Researcher: How does a nanobody grip a largely helical surface where long, charged side chains lie among small and hydrophobic ones? It has to cover the greasy patches without stranding a charge. The target is an RNA-binding protein from unclassified Candidatus Omnitrophota, possibly just one domain of it.

Target sequence: MDDIRTILPKVIKGFEDPEKQKRSRLIDSWASIAGEKLTKQTRPKLSSKGILYVYVSDSVLAFEISQRYRQSLLKRAQAALGEETIKEVRVLVGK

Starting nanobody: QVQLQESGGGLVQAGGSLRLSCAASGNTSSINIYGWYRQAPGKEREFVAAINRDGNTSYADSVKGRFTISRDNAKNTVYLQMNSLKPEDTAVYYCASSLLDYWGQGTQVTVSS

Structure prediction before any mutation:
Amino acid sequence: MDDIRTILPKVIKGFEDPEKQKRSRLIDSWASIAGEKLTKQTRPKLSSKGILYVYVSDSVLAFEISQRYRQSLLKRAQAALGEETIKEVRVLVGK
Amino acid sequence: QVQLQESGGGLVQAGGSLRLSCAASGNTSSINIYGWYRQAPGKEREFVAAINRDGNTSYADSVKGRFTISRDNAKNTVYLQMNSLKPEDTAVYYCASSLLDYWGQGTQVTVSS
């Protein structure tokens, strides 16, 4: 039988790492946010300030995403994770 | 693998309302996020609203407070309630289950002054 001295540290550890929870939710949701095609060519990273960095390996695609889909990605990410979590999307070329 | 069909468009006077429907068929159980988009003549397609499986939503600033997205998972249908319509809302409205793939053919909304 677990007592409070054994259980409490596990509960507190979960509350003490909310940024890891946000990053895990982003990774789990990325295919829904970006779609299958873009997921294979992009890597998402979330800053603590709510900036969603989208790293794109192909520079032509990065330009297209930045010009045509940035707002859509922002709003889809906000529907998935909340407006308090995702404030802005920045598209970068890179791995 | 997913087919989307919009309906409910038409001609309406400014200040009026319309309700768009998007019927989804095919492999719909995997769809988490639906979106509504619109494209006016000579302009780029723009985001309108999105809804996830849990009913969480996001809206473009230009429609927030006037448009409401909703879904009926039992019917595999997504709705866009459009109130207080303005001439600048005139566009072809598209439903999509993905950013680049699985788009409907669109329904025309025309708002006259």

Modeller: Every structure and binding effect here comes from computation, not measurement. Numbering runs sequentially along each chain, with no antibody scheme. Each design is compared with the baseline, the best one so far.

Researcher: What does I33P do in the binder's CDR1?

Modeller: It is predicted to weaken binding greatly. The binder's I33 rests against the target's S32, I33 and R76, and with proline the model finds no reliable way to dock. Proline shortens the side chain and constrains the backbone, and either could be responsible.

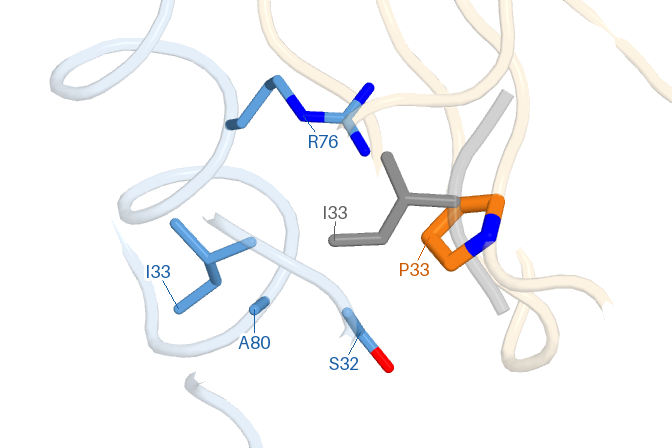
I33P overlaid on the earlier pose near target S32, I33 and R76, with the old side chain gray, the new one orange and target residues blue. Throughout, dashed lines are the polar contacts of just the one model drawn; the text follows the consensus of the predictions, so the two can differ.

Researcher: And N56R, in CDR2?

Modeller: That swap is predicted to strengthen binding. Asparagine only grazes the target's A79, whereas arginine lies against A79, L81 and G82, where a helix ends. The binder's S58 also gains contact with target Q78. The added surface seems to outweigh bringing a positive charge near the target's R25. This design becomes the baseline.

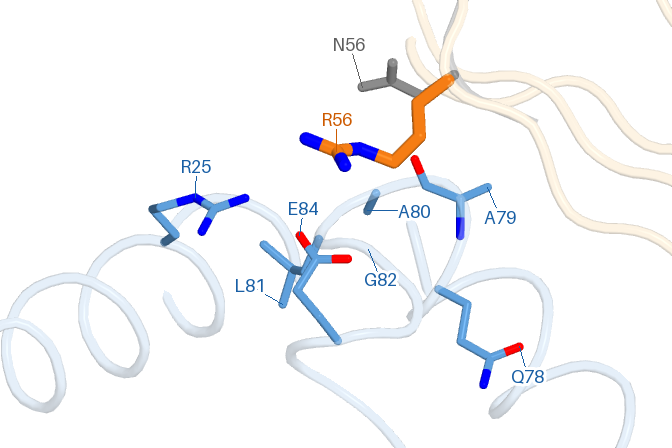
N56R with target R25, A79, L81 and G82.

Researcher: What about R56K at that same position?

Modeller: Predicted binding weakens sharply. Lysine keeps target A79 but loses L81 and G82. In CDR3, the binder's L99 trades target Y69 for R76, and the backbone of binder S97 hydrogen-bonds to R76. Since lysine is also positive, arginine's advantage probably lies in its reach and its broad, flat tip.

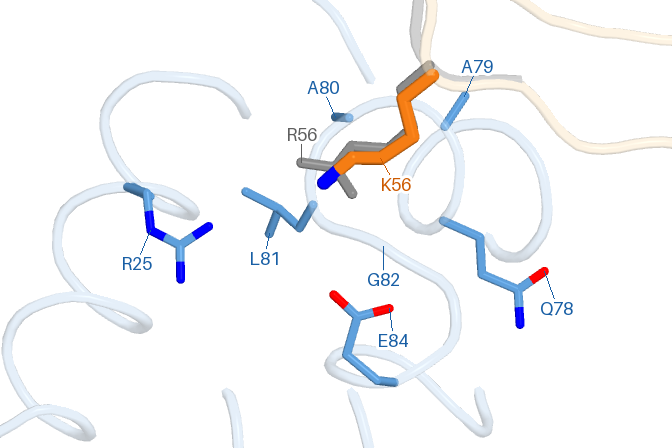
R56K with target R25, A79, L81 and G82.

Researcher: How does S58Q fare, also in CDR2?

Modeller: Binding is expected to be much weaker. The binder's serine hydrogen-bonds to the backbone of target K75 and fits against K75, Q78 and A79. Glutamine yields no trustworthy pose. A plausible reading is that a short side chain suits this close approach to the helix, while a longer one crowds it.

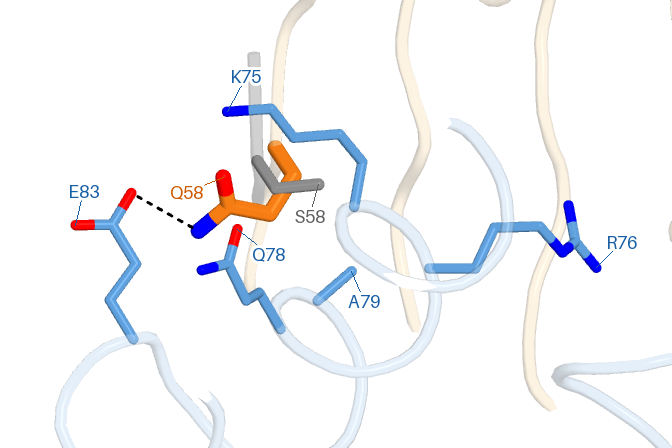
S58Q with target K75, Q78 and A79.

Researcher: What if I33P is made on the baseline that carries N56R?

Modeller: Again the prediction is far weaker binding. Isoleucine's fit against target S32, I33 and R76 gives way to an uncertain docking arrangement. The arginine in CDR2 evidently cannot make up for proline in CDR1.

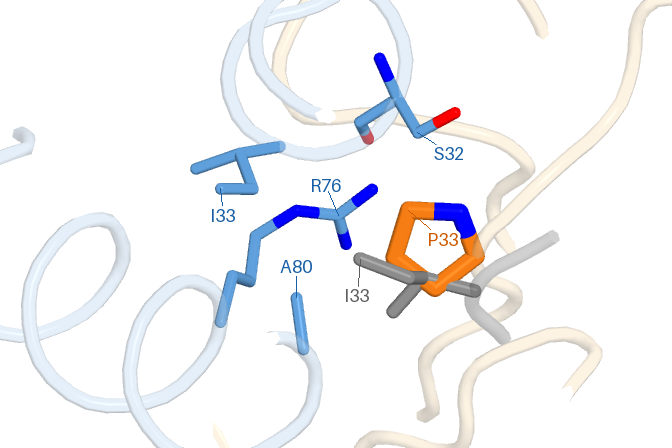
I33P with target S32, I33, R76 and A80.

Researcher: What happens with its neighbour, Y34N?

Modeller: It is predicted to weaken binding. Tyrosine and asparagine both only skim the target's R76. Meanwhile the binder's L99 gains packing on R76, and its S97 gains a backbone hydrogen bond there. These contacts don't explain the decline, though the aromatic ring may help support the binder's own loops.

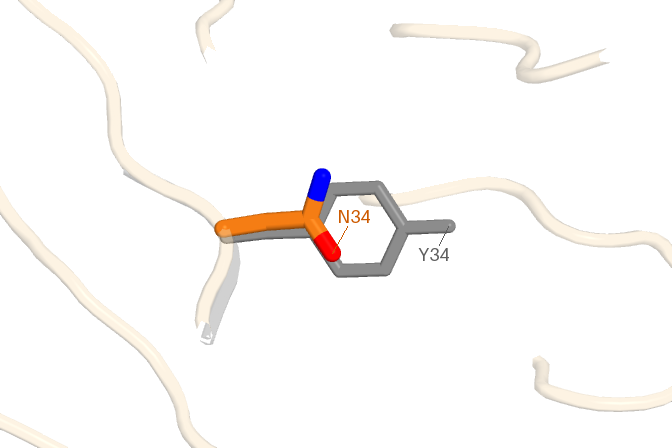
Y34N, with no target residue close enough to be drawn.

Researcher: And L99P, in CDR3?

Modeller: A large loss of binding is predicted. The binder's leucine sits against target Y69 and L73, a hydrophobic patch well suited to it. With proline there is no dependable pose. It probably cannot reach that patch, and it may also distort this short loop.

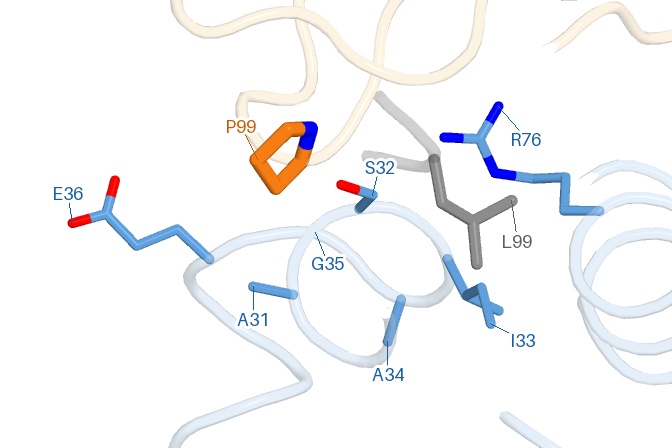
L99P overlaid on the earlier pose, with target A31, G35, E36 and R76.

Researcher: Back in CDR2, what does R56H do?

Modeller: The model predicts weaker binding. Histidine only brushes target A79, giving up arginine's contact with L81 and G82. Removing the like charge beside target R25 doesn't compensate. That fits the idea that coverage of the helix end matters, although the contacts don't show why histidine costs less than lysine.

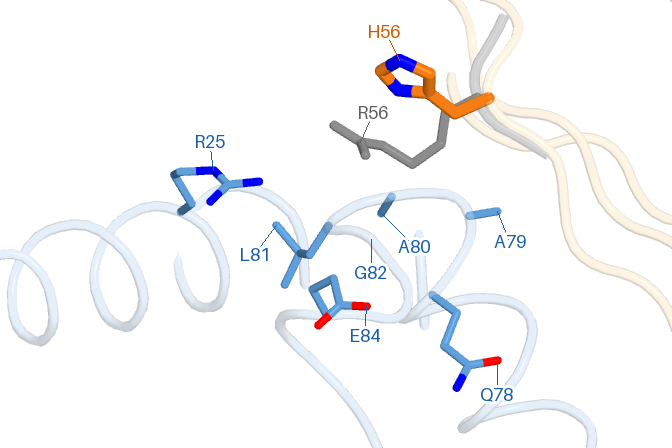
R56H with target R25, A79, L81 and G82.

Researcher: What about G35I, at the end of CDR1?

Modeller: It weakens predicted binding severely. The binder's glycine makes only marginal contact with target R76, and the isoleucine design has no convincing docked position. Glycine may be valuable for the room it leaves, either for that arginine or within the nanobody itself.

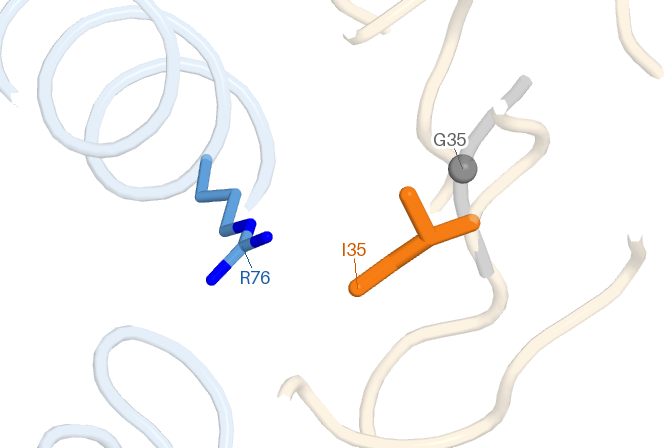
G35I with target R76.

Researcher: How does N32Q do, in the same loop?

Modeller: Binding is predicted to strengthen. In the baseline, the binder's asparagine simply rests on target S32. Glutamine keeps that contact and hydrogen-bonds to target S29 and S32, presumably because an extra methylene brings its amide within reach.

The framework joins in too: binder Y37 hydrogen-bonds to target R76, and binder E44 forms a salt bridge with target R68. The binder's N52 loses its hydrogen bond to the backbone of target A79 but gains packing on A80. The benefit may therefore be spread across the interface. The baseline now carries N32Q+N56R.

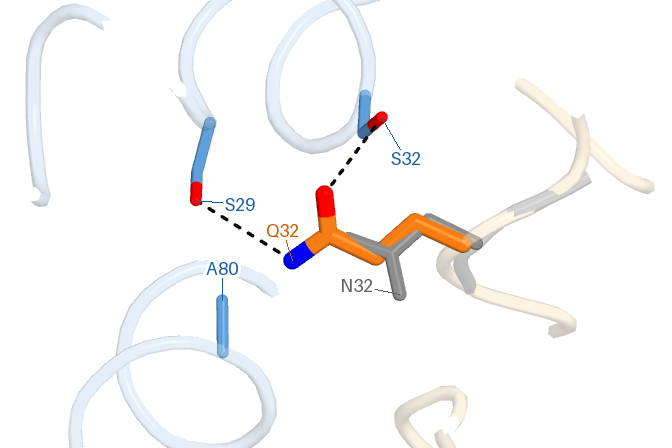
N32Q with target S29, S32 and A80.

Researcher: Next door, what does I33Q do?

Modeller: It is expected to weaken binding substantially. Glutamine touches target R76 and hydrogen-bonds to both its side chain and its backbone, but abandons target S32 and I33. The binder's Q32 also loses its bond to target S29. New polar contacts seem a poor exchange for isoleucine's hydrophobic fit.

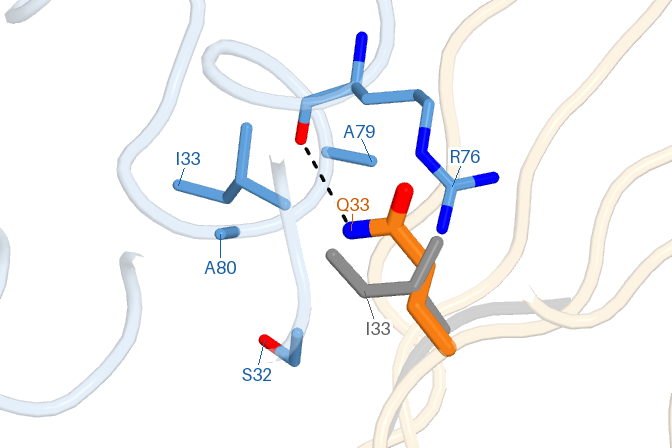
I33Q with target S32, I33 and R76.

Researcher: And I33S?

Modeller: Here too, predicted binding is far weaker. No credible pose emerges, so there are no new contacts to interpret. Serine is small and polar, and likely cannot fill the space that isoleucine occupies among target S32, I33 and R76.

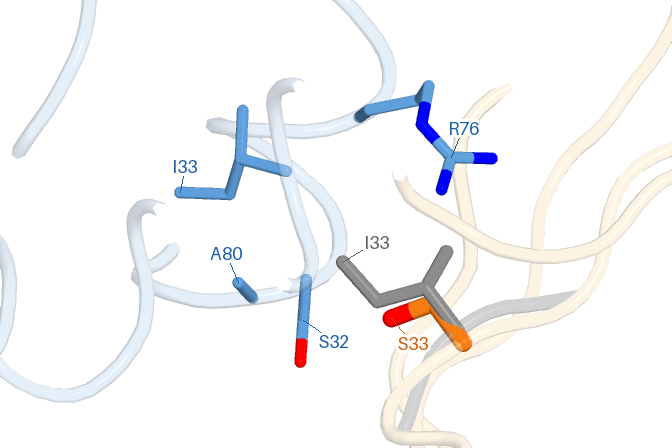
I33S overlaid on the earlier pose, with target S32, I33 and R76.

Researcher: What about Y59W, in CDR2?

Modeller: Predicted binding is essentially unchanged. Either residue hydrogen-bonds to target K75 through its backbone, so the ring's identity seems to matter little. The binder's D61 loses a salt bridge to K75, but the binder's K64 also stops crowding that positive charge, and these changes may offset each other. The baseline keeps tyrosine.

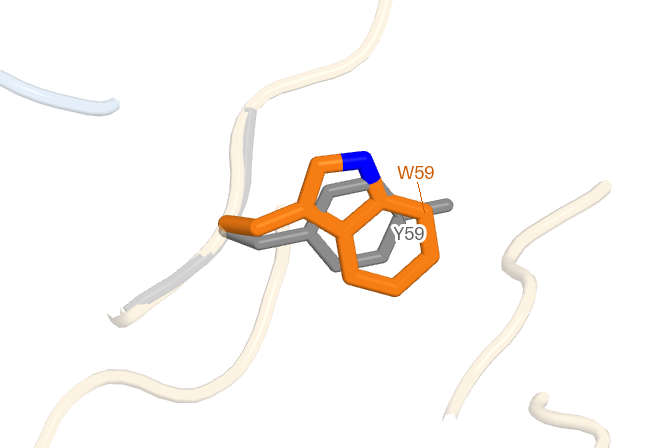
Y59W, with no target residue close enough to be drawn.

Researcher: How does I33V compare?

Modeller: The swap is predicted to weaken binding greatly. Valine still touches target R76, and its backbone hydrogen-bonds to target S32 and R76, but it no longer packs against target S32 or I33. The binder's Q32 loses its side-chain bonds to S29 and S32, and binder D61 loses its salt bridge to target K75.

New hydrogen bonds involving backbone atoms appear at binder Q32, N52 and S97, without rescuing the design. Valine is just one carbon short of isoleucine, which suggests that this position needs the right size and shape as well as hydrophobicity.

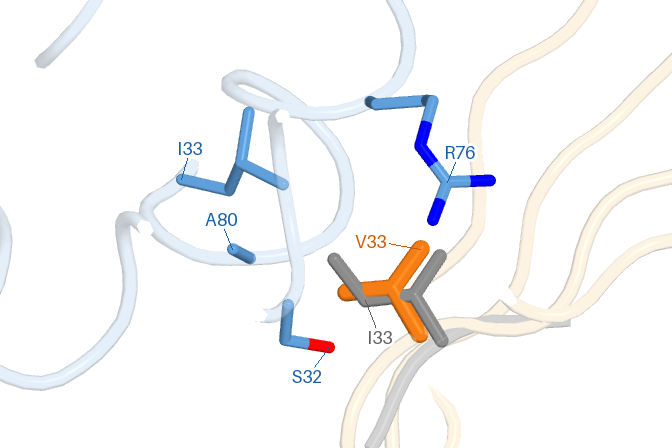
I33V with target S32, I33, R76 and A80.

Researcher: What does L99A do in CDR3?

Modeller: Modelled binding weakens by a wide margin. Leucine contacts target L73 in this baseline, while alanine only grazes target A31, G35 and E36. The binder's D101 loses its salt bridge to target K37, and binder N52 leaves target A80. Binder Y37 and S97 gain hydrogen bonds to target S72 and R76, respectively, but these fall short. As with proline, the likely problem is losing leucine's hydrophobic reach.

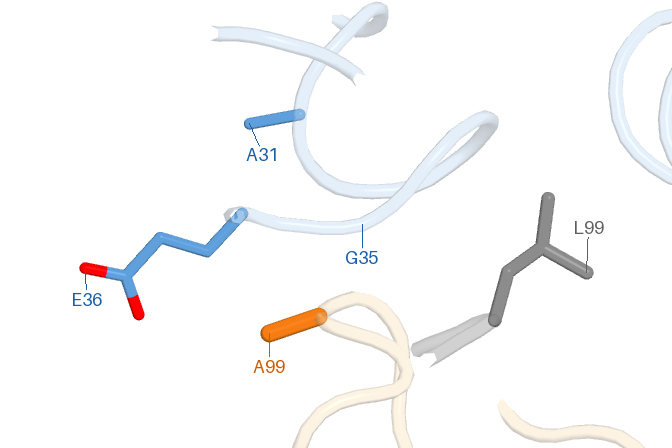
L99A with target A31, G35 and E36, the old binder overlaid on the new pose.

Researcher: And T57V, in CDR2?

Modeller: It makes no real difference to predicted binding. Threonine and valine have similar shapes, and both make only glancing contact with target A79. Exchanging a hydroxyl for a methyl apparently matters little here. Threonine stays in the baseline.

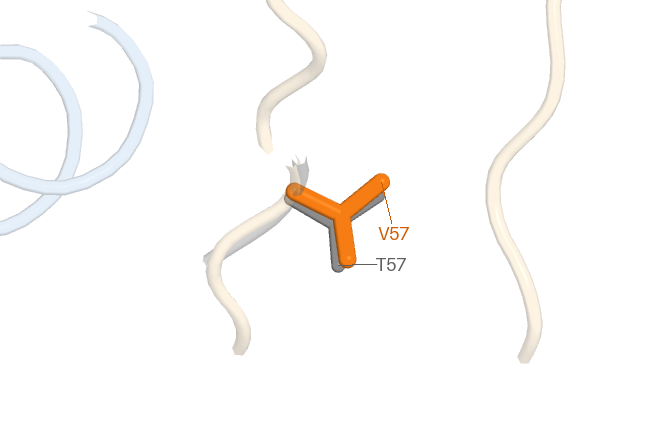
T57V, with no target residue close enough to be drawn.

Researcher: What about N52D, in that same loop?

Modeller: Much weaker binding is predicted. The binder's asparagine lies against target A79 and A80, and aspartate retains only A79. Farther away, binder Q32 loses its hydrogen bond to target S29, and binder E44 its salt bridge to target R68. The shape hardly changes, so the probable cost is placing a negative charge against alanines that cannot balance it.

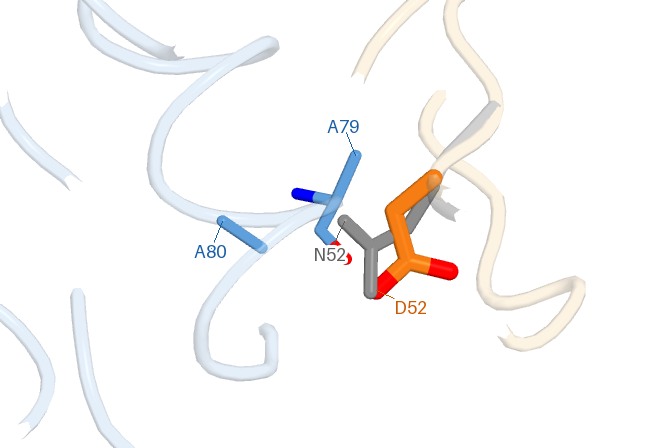
N52D with target A79 and A80.

Researcher: How does G35H fare?

Modeller: It is predicted to weaken binding drastically. Where the binder's glycine lightly meets target R76, histidine leaves the docking unresolved. A polar ring and a branched hydrocarbon give the same result at this position, which points to bulk as the problem.

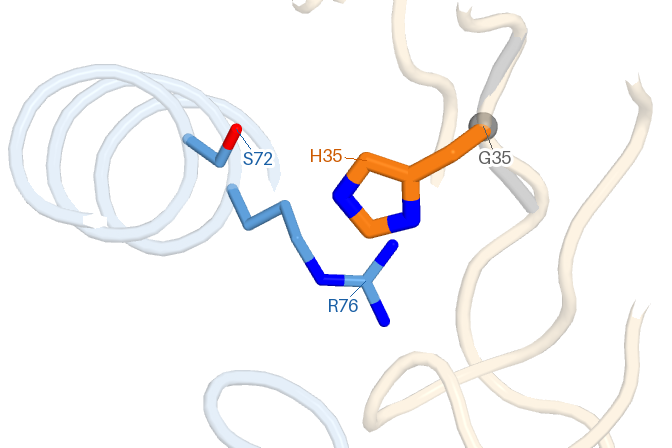
G35H overlaid on the earlier pose, with target S72 and R76.

Researcher: And L100V, in CDR3?

Modeller: Predicted binding holds about level. Like leucine, valine rests on target L38 and Y69, so this patch appears to accept a smaller hydrophobic residue. Binder E44 loses its salt bridge to target R68, and binder D101 its packing against target K37, at little apparent cost. The baseline retains leucine.

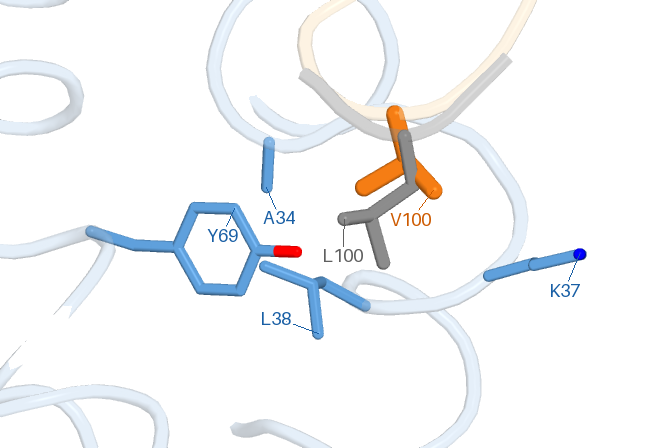
L100V with target A34, K37, L38 and Y69.

Researcher: Which design comes out best overall?

Modeller: The one carrying N32Q+N56R. It is predicted to bind far more strongly than the starting nanobody, and its modelled interface is confident.

Its sequence: QVQLQESGGGLVQAGGSLRLSCAASGNTSSIQIYGWYRQAPGKEREFVAAINRDGRTSYADSVKGRFTISRDNAKNTVYLQMNSLKPEDTAVYYCASSLLDYWGQGTQVTVSS

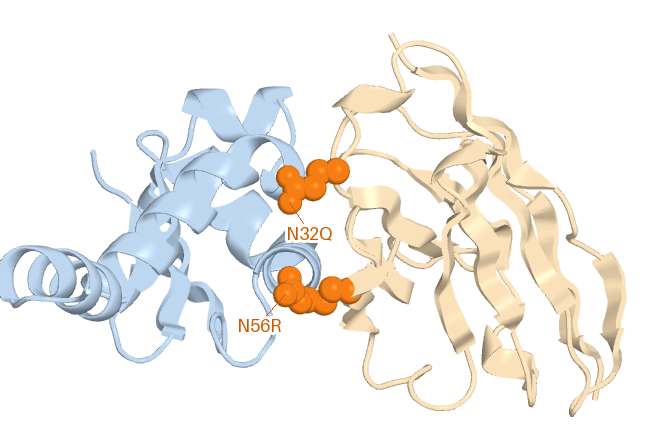
The whole final complex, with the target pale blue, the binder pale orange and side chains that differ from the start shown as orange spheres.

Researcher: So what does this target want from a binder?

Modeller: The predictions favor well-fitted hydrophobic side chains with carefully placed polar ones around them. On the binder, that means isoleucine at 33 against target S32, I33 and R76, and leucine at 99 against target L73. Binder position 100 covers target L38 and Y69 with either leucine or valine.

They also favor reach at binder positions 32 and 56. Glutamine at 32 hydrogen-bonds to target S29 and S32. Arginine at 56 covers target A79 and G82 and, in the final model, hydrogen-bonds to the backbone of A80. Elsewhere the binder does best with glycine at 35, tyrosine at 34, neutral asparagine at 52 and short serine at 58.

The binder's F47 packs against target S72 and K75, and its Y37 hydrogen-bonds to target R76. Its E44, D61 and D101 pair with target R68, K75 and K37, respectively. None of these is swapped directly, so their individual worth is uncertain. Binder positions 57 and 59 tolerate the conservative changes tried.

The predictions argue against shrinking binder positions 33 or 99, putting proline at either, or making 33 polar. They also disfavor bulk at 35 or 58, a negative charge at 52, and lysine or histidine at 56. Above all, they favor keeping the close packing, since extra hydrogen bonds do not make up for its loss in these designs.